Side-chain swaps in a minibinder for a GCN5-related N-acetyltransferase

The target, a GCN5-related N-acetyltransferase from Anaerococcus, poses a mixed chemical problem. Its site combines exposed backbone groups, which need hydrogen-bond partners, with aromatic and aliphatic surfaces and scattered charges. A binder has to satisfy all of these in one arrangement. All structures and binding outcomes here are computed, and none has been measured.

Target sequence: MVEIKKFEELERDEIYQIAQLRNDIFIHEQAMDMRNLDAMDYIADHAFIKEGYSVVCYMRIHKIDEKNKIYQISRVVTHRDFRGKSLAKELLSEVMEYIDKELDAKEVRINAQEYVSDYYASFGFKREGEVFDDGGIEHIWMKRYYD

Starting binder sequence: SVEETQRALKAYLKSGKSRNRSLYLVARQFFRHRGDEEGIAEASRLIEEYESSEDKEEYETEEGEELKDYLLEYAFDNYASLAT

The two are predicted to dock like this:
Amino acid sequence: MVEIKKFEELERDEIYQIAQLRNDIFIHEQAMDMRNLDAMDYIADHAFIKEGYSVVCYMRIHKIDEKNKIYQISRVVTHRDFRGKSLAKELLSEVMEYIDKELDAKEVRINAQEYVSDYYASFGFKREGEVFDDGGIEHIWMKRYYD
Amino acid sequence: SVEETQRALKAYLKSGKSRNRSLYLVARQFFRHRGDEEGIAEASRLIEEYESSEDKEEYETEEGEELKDYLLEYAFDNYASLAT
């Protein structure tokens, strides 16, 4: 079951479990040179799926421009032992419905890993700009506009 | 099966039936995930050929679109992270 919570609504254990999953994937598995835990976590909506004592699939949504109503989805990760179960697809579908219905967004952005970027097209995102390196992996900005 | 898709994908890329940069990119990553050095080399060759060409026309068959859809779903399901 997908849960979407603001930072202040997270249980103590959930904060730890989210940080653990993101650390396990971005830092340990992918060895990315990045600041994983950052200030956006305080203002983000945290979307996740739990199994037992673990967060197993996660992404976050945070406002990046208040005036222009621009949001970003970031930190999209799936636990190693829970891959192949369509969890990321389920989570993204629920997050997009949440954005559509609950956030007054004009634009949503994803800093997508390039090789999978066309997957986001099925949710109305389009690539914009040039491919760039982020943490040793090729990325492209994917953007969806609202009327 | 994933093994059957892997074989079909290699044959398809060698067939010359498509000119599709996005397919080549997702295919290369799939071959990397599978540890398939021959597949990586073929996808890389196609990417380089496309990137160096002044003609950027793309075309694809129904088989190629089905392969690409499978590979994108595979990536979204099976890779550690999908956006930073």

The 84-residue binder meets the site with its second and fourth helices and its C-terminal tail, residues 79 to 84. Each round alters the working design, the best so far, and is judged against it. Swapped residues always belong to the binder.

Round 1 combines V26→D, F76→R and T84→N. V26 grazes target Y115, F76 rests against target A88, K89, L92, Y119 and Y120, and T84 hydrogen-bonds to target R75, N111 and H139. Per the model, these swaps probably impair recognition severely. No reliable bound arrangement emerges. Putting a charge into the largely hydrophobic F76 site is a plausible cause, though not an isolated one.

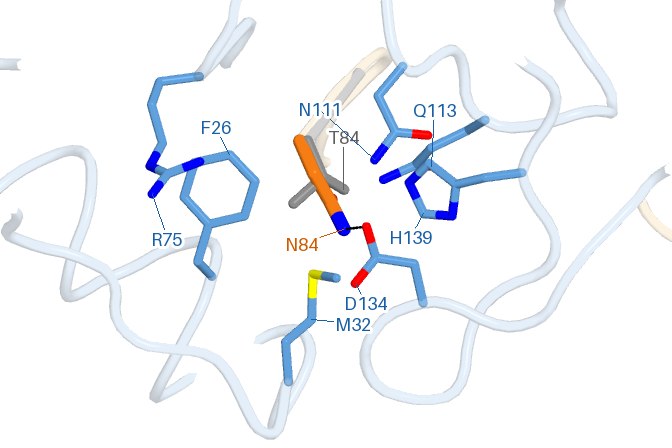
T84→N near target R75, N111 and H139, with the old side chain gray, the new one orange and target residues blue. Only one of the repeated predictions is pictured each time, with dashes for its possible hydrogen bonds; the discussion ignores those that don't recur across predictions.

Round 2 tests E73→V, at a fourth-helix glutamate that forms a salt bridge with target K89. For this variant, the predicted strength of binding shrinks. Valine only brushes target Y119, and losing the charge pair likely explains the cost.

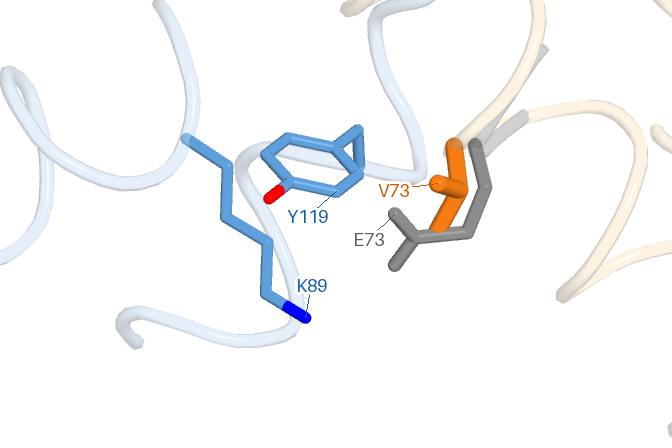
E73→V with target K89 and Y119.

Round 3 makes A75→D, A80→I and T84→R. A75 lightly touches target Y115 and V116, A80 contacts target Q30 and T78, and T84 lies against target M32, M34 and H139. The computed effect on binding is a large reduction. The binder cannot be placed with confidence, so burial of the aspartate and crowding in the tail are only candidate explanations.

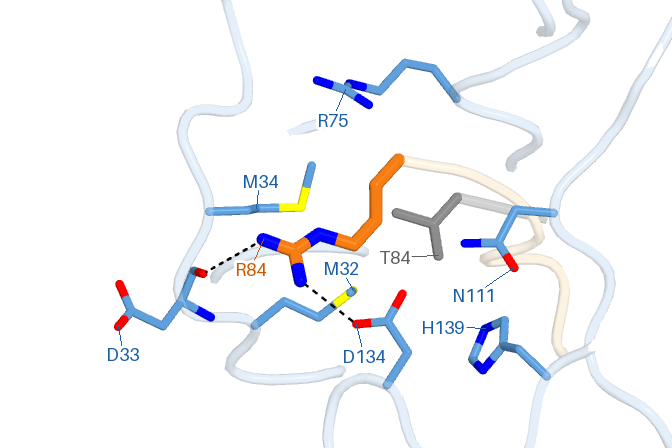
T84→R with target M32, M34, R75 and H139.

Round 4 brings L25→H, Q29→M and F76→Y. On the second helix, L25 contacts target E114 and Q29 contacts target Y115, while F76 occupies its hydrophobic patch. When these swaps are introduced, predicted binding declines. The complex is too uncertain to show contacts. The added hydroxyl may suit that patch poorly, but either other swap could be responsible.

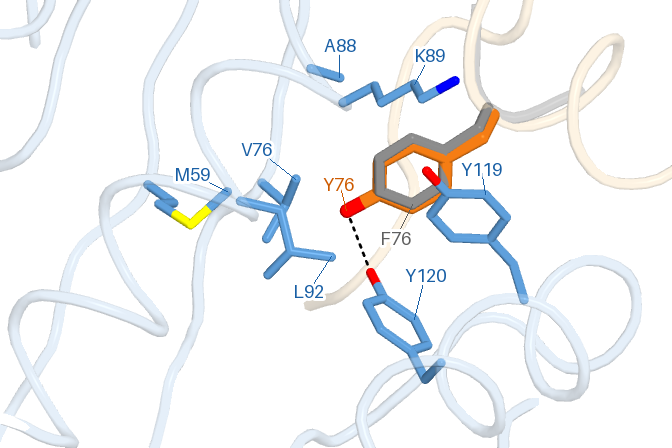
F76→Y with target A88, L92, Y119 and Y120.

Round 5 applies R21→M, Y79→W and A80→S. R21 forms a salt bridge with target E114 near the like charge of target R127, Y79 leans on target Y115, and A80 on target Q30. Per the model, the set probably impairs recognition. No dependable structure results. Removing the charge pair or enlarging the tail residues could each contribute.

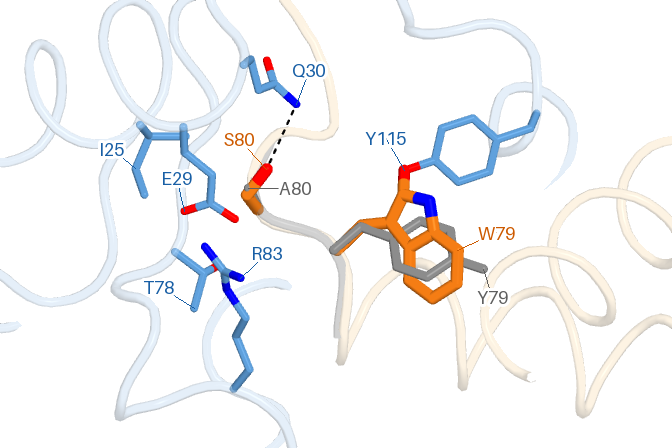
A80→S and Y79→W with target Q30, T78 and Y115.

Round 6 tries A80→G, where alanine touches target Q30 and shares a backbone hydrogen bond with target T78. The predicted strength of binding grows, and this variant becomes the working design. Glycine gives up Q30 but keeps the T78 bond, and binder D77 gains hydrogen bonds to the backbone of target G84 and K85. Glycine's small size and flexibility may let the start of the tail settle better.

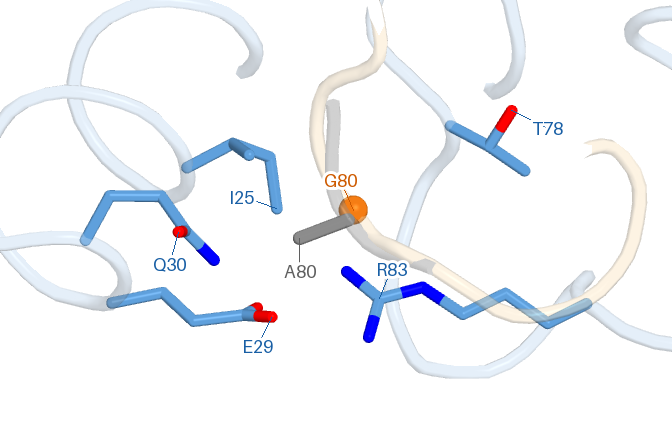
A80→G with target E29, Q30 and T78.

Round 7 combines E73→D, Y79→F and S81→A, whose original residues meet target K89, Y115 and F26, respectively. The computed effect on binding is an improvement, and all three are carried forward. D73 keeps the salt bridge and F79 the aromatic contact. A81 adds contact with target Q30 and a backbone hydrogen bond to target Y115. Binder T84 gains a bond to target Q113, while D77 loses one to target G84. Trimming side chains while preserving their main interactions may improve the fit, but no swap can be credited alone.

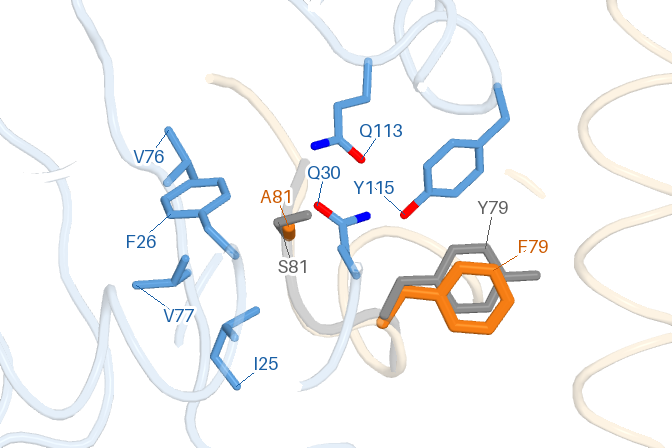
S81→A and Y79→F with target F26, Q30 and Y115.

Round 8 makes L72→Q, A81→H and T84→H. L72 covers target V116, D118 and Y119, A81 meets target F26 and Q30, and T84 bonds to target Q113 and H139, among others. With these introduced, predicted binding declines sharply. Q72 bonds to the target backbone, H81 to target Q113 and H84 to target D134, but the bonds from position 81 to Y115 and from 84 to Q113 and H139 disappear. The new polar contacts may not repay those displaced.

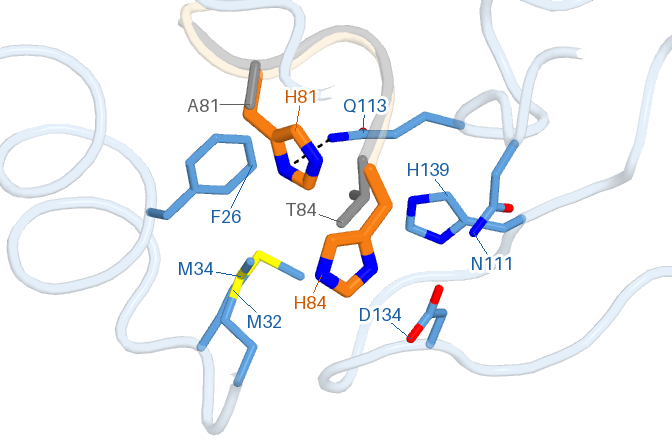
T84→H and A81→H with target F26, Q113, D134 and H139.

Round 9 tests L25→I, F76→N and D77→K. L25 touches target E114, F76 fills its patch, and D77 pairs with target G84 through the backbone. Per the model, these swaps probably impair recognition greatly. The binder finds no well-defined position. Asparagine offers little hydrophobic surface, and lysine may be repelled by target K85 and K89.

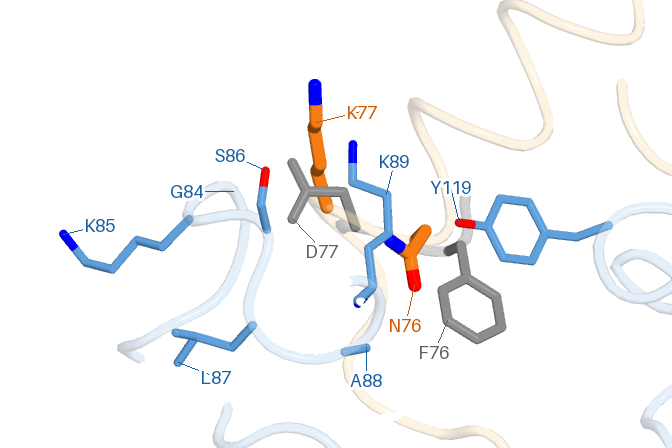
F76→N and D77→K, overlaid on the earlier design's pose, with target G84, K85, K89 and Y119.

Round 10 isolates L25→A, shortening the side chain that lies against target E114. The predicted strength of binding persists, and the working design keeps leucine. Alanine only skims target E114 and Y115, while binder V26 settles against Y115 and R28 forms a salt bridge with target E138. These gains may offset the lost contact.

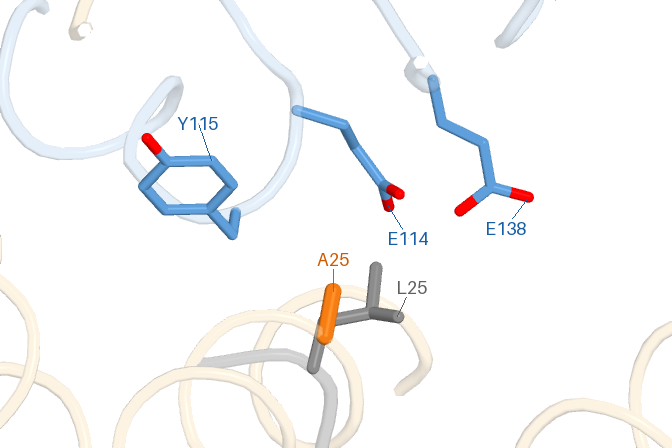
L25→A with target E114, Y115 and E138.

Round 11 introduces Q29→P, where glutamine touches target Y115. The computed effect on binding is a reduction. Proline still touches Y115, so the contacts do not explain it. Lacking an amide hydrogen, proline may disturb the second helix.

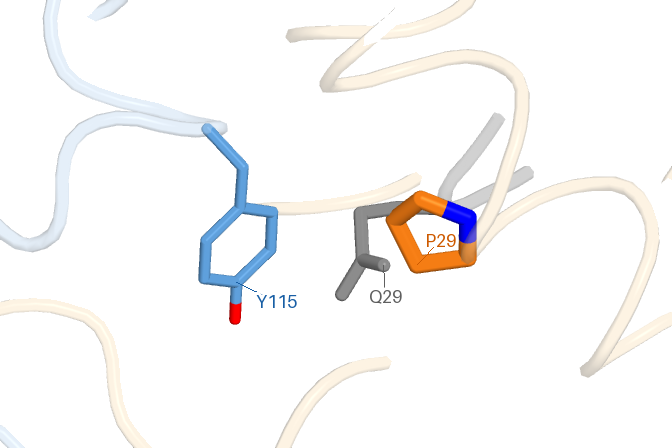
Q29→P with target Y115.

Round 12 applies S1→E, A41→E and G80→A. S1 and A41 have no lasting contact with the target, and G80 bonds to target T78. With these in place, predicted binding declines steeply. The glutamates remain off the interface, A80 presses against target I25 and E29, and binder A81 loses target Q30. Crowding at position 80 would agree with round 6, although the glutamates could act indirectly.

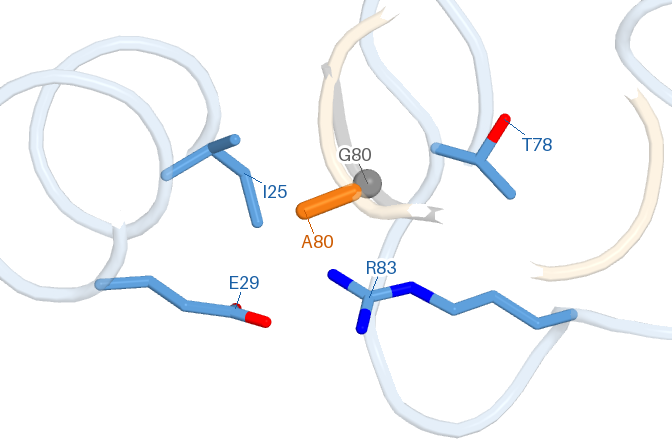
G80→A with target I25, E29 and T78.

Round 13 brings L72→F, D73→Q and A83→K. L72 lies on target V116, D118 and Y119, D73 pairs with target K89, and A83 touches and backbone-bonds to target V76. Per the model, this set probably impairs recognition severely. No trustworthy complex emerges. Glutamine cannot form the salt bridge, and lysine may be too long and charged for the spot beside V76.

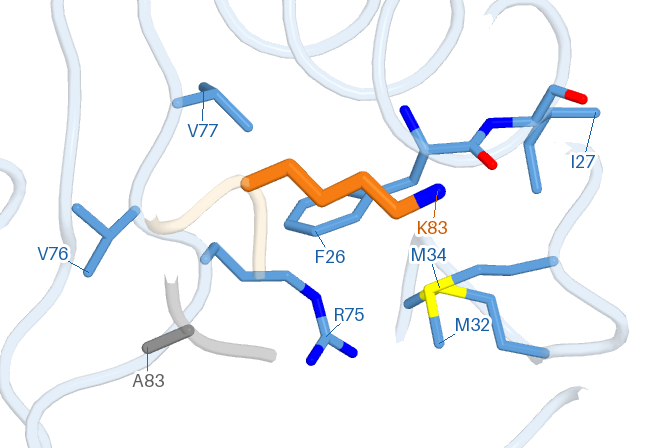
A83→K, overlaid on the earlier design's pose, with target F26, R75 and V76.

Round 14 combines D77→E, F79→Q and A83→T, at residues that meet target G84, Y115 and V76, respectively. The predicted strength of binding shrinks greatly. E77 reaches target S86 and K89, Q79 stays on Y115, and T83 extends to target I110 and Y120. However, binder A81, L82 and T84 lose hydrogen bonds to target Y115, Y120 and Q113, respectively, suggesting that the tail is displaced.

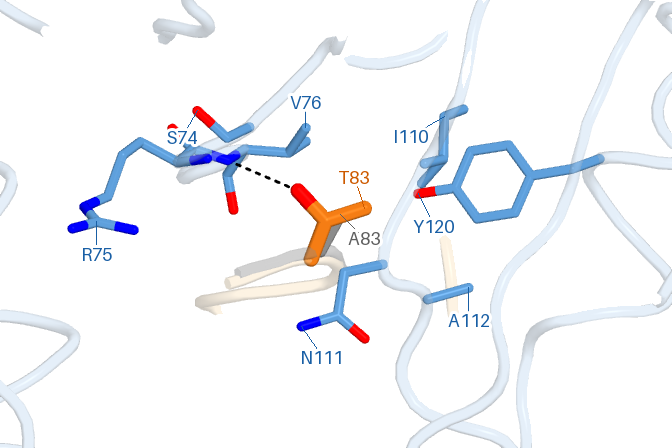
A83→T with target V76, I110 and Y120.

Round 15 makes L25→N, F76→L and A81→M. L25 contacts target E114, F76 spans its patch, and A81 sits by target F26 and Q30. The computed effect on binding is a large reduction. N25 bonds to E114 and M81 reaches target M32, Q113 and I137, but L76 retains only target K89 and Y119, and binder L72 loses target V116 and Y119. An underfilled patch is a likely contributor.

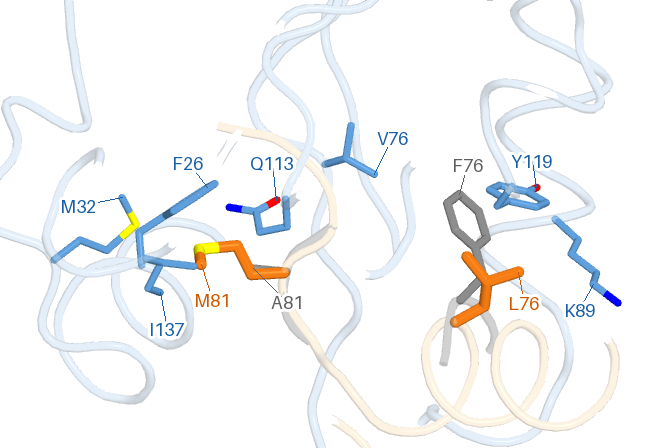
A81→M and F76→L with target F26, M32, K89 and Y119.

Round 16 tests L25→S, G80→A and T84→Q. L25 touches target E114, G80 bonds to target T78, and the T84 side chain bonds to target Q113 and H139. When these are introduced, predicted binding declines. S25 bonds to E114, Q84 trades both side-chain bonds for one to target N111, and A80 meets target E29 as binder A81 again loses target Q30. Either tail swap could account for the decline.

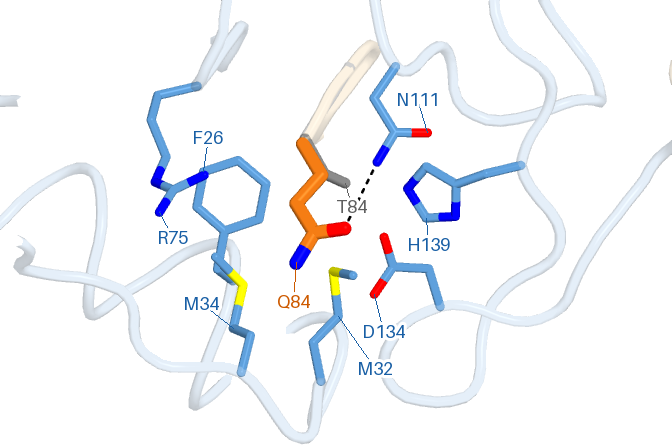
T84→Q with target R75, N111 and H139.

Round 17 tries A83→L, at the alanine beside target V76. Per the model, this swap probably impairs recognition. Leucine additionally reaches target I73, S74, I110, A112 and Y120, but binder A81 loses its backbone bond to target Y115, and L82 its bonds to target Q113 and Y120. The extra bulk apparently costs more in tail alignment than it returns in packing.

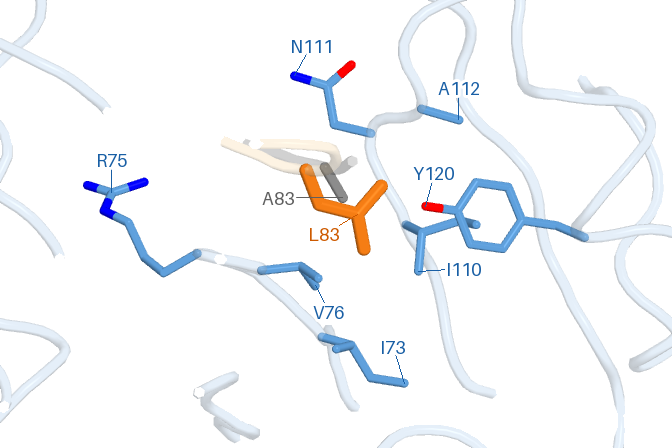
A83→L with target I73, V76, I110 and Y120.

Round 18 applies T5→I, L25→A and L72→A. T5 has no stable target contact, L25 touches target E114, and L72 covers target V116, D118 and Y119. The predicted strength of binding grows, and all three swaps are kept. I5 stays off the interface, A25 retains E114, and A72 retains D118 and Y119. Binder R21 now lies against target E114 and V131, and V26 against target Y115, although A81 loses target Q30 and L82 its bond to target Q113. Smaller side chains may let the helices approach more closely, but L25→A alone was neutral and the other two are not separated.

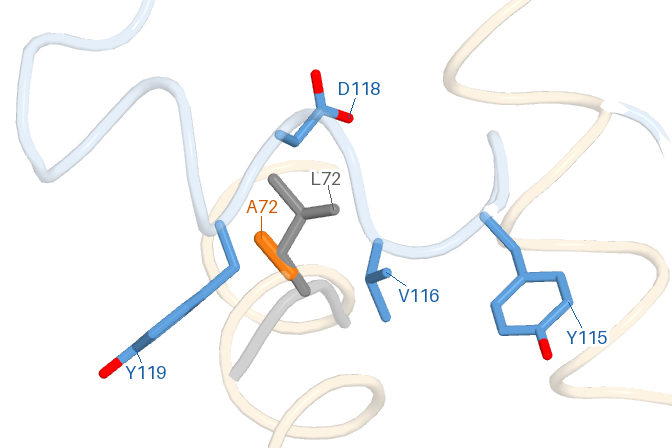
L72→A with target V116, D118 and Y119.

This variant is the best overall, with a confidently modelled interface and far better predicted binding than the start. It carries T5→I, L25→A, L72→A, E73→D, Y79→F, A80→G and S81→A.

Final binder sequence: SVEEIQRALKAYLKSGKSRNRSLYAVARQFFRHRGDEEGIAEASRLIEEYESSEDKEEYETEEGEELKDYLADYAFDNFGALAT

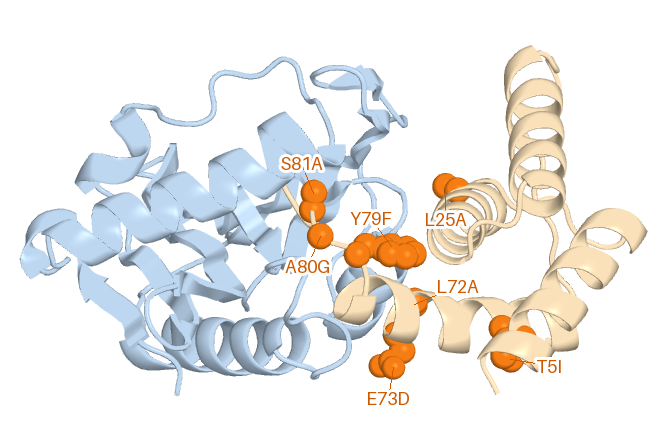
The final complex, with the target pale blue, the binder pale orange and side chains that differ from the start as orange spheres.

The predictions favor a slim tail whose backbone bonds to target R75, V76, T78 and N111. Glycine is preferred at binder position 80 and alanine over leucine at 83, with A81, a hydrophobic L82 and a terminal T84 that bonds to target Q113 and H139 completing the tail. F76 fills the patch around target L92, Y119 and Y120, and F79 covers target Y115. Every variant replacing F76 or T84 fares worse, though each includes other swaps.

Around this core, the model favors an acid at binder position 73 for target K89. The best design also keeps D77 against the target G84 to S86 loop, R21 and R28 facing target E114 and E138, and K68 facing target D118, while alanine suffices at 25 and 72. The predictions argue against proline at 29, a short or polar residue at 76, and extra tail bulk that gains contacts at the expense of backbone hydrogen bonds.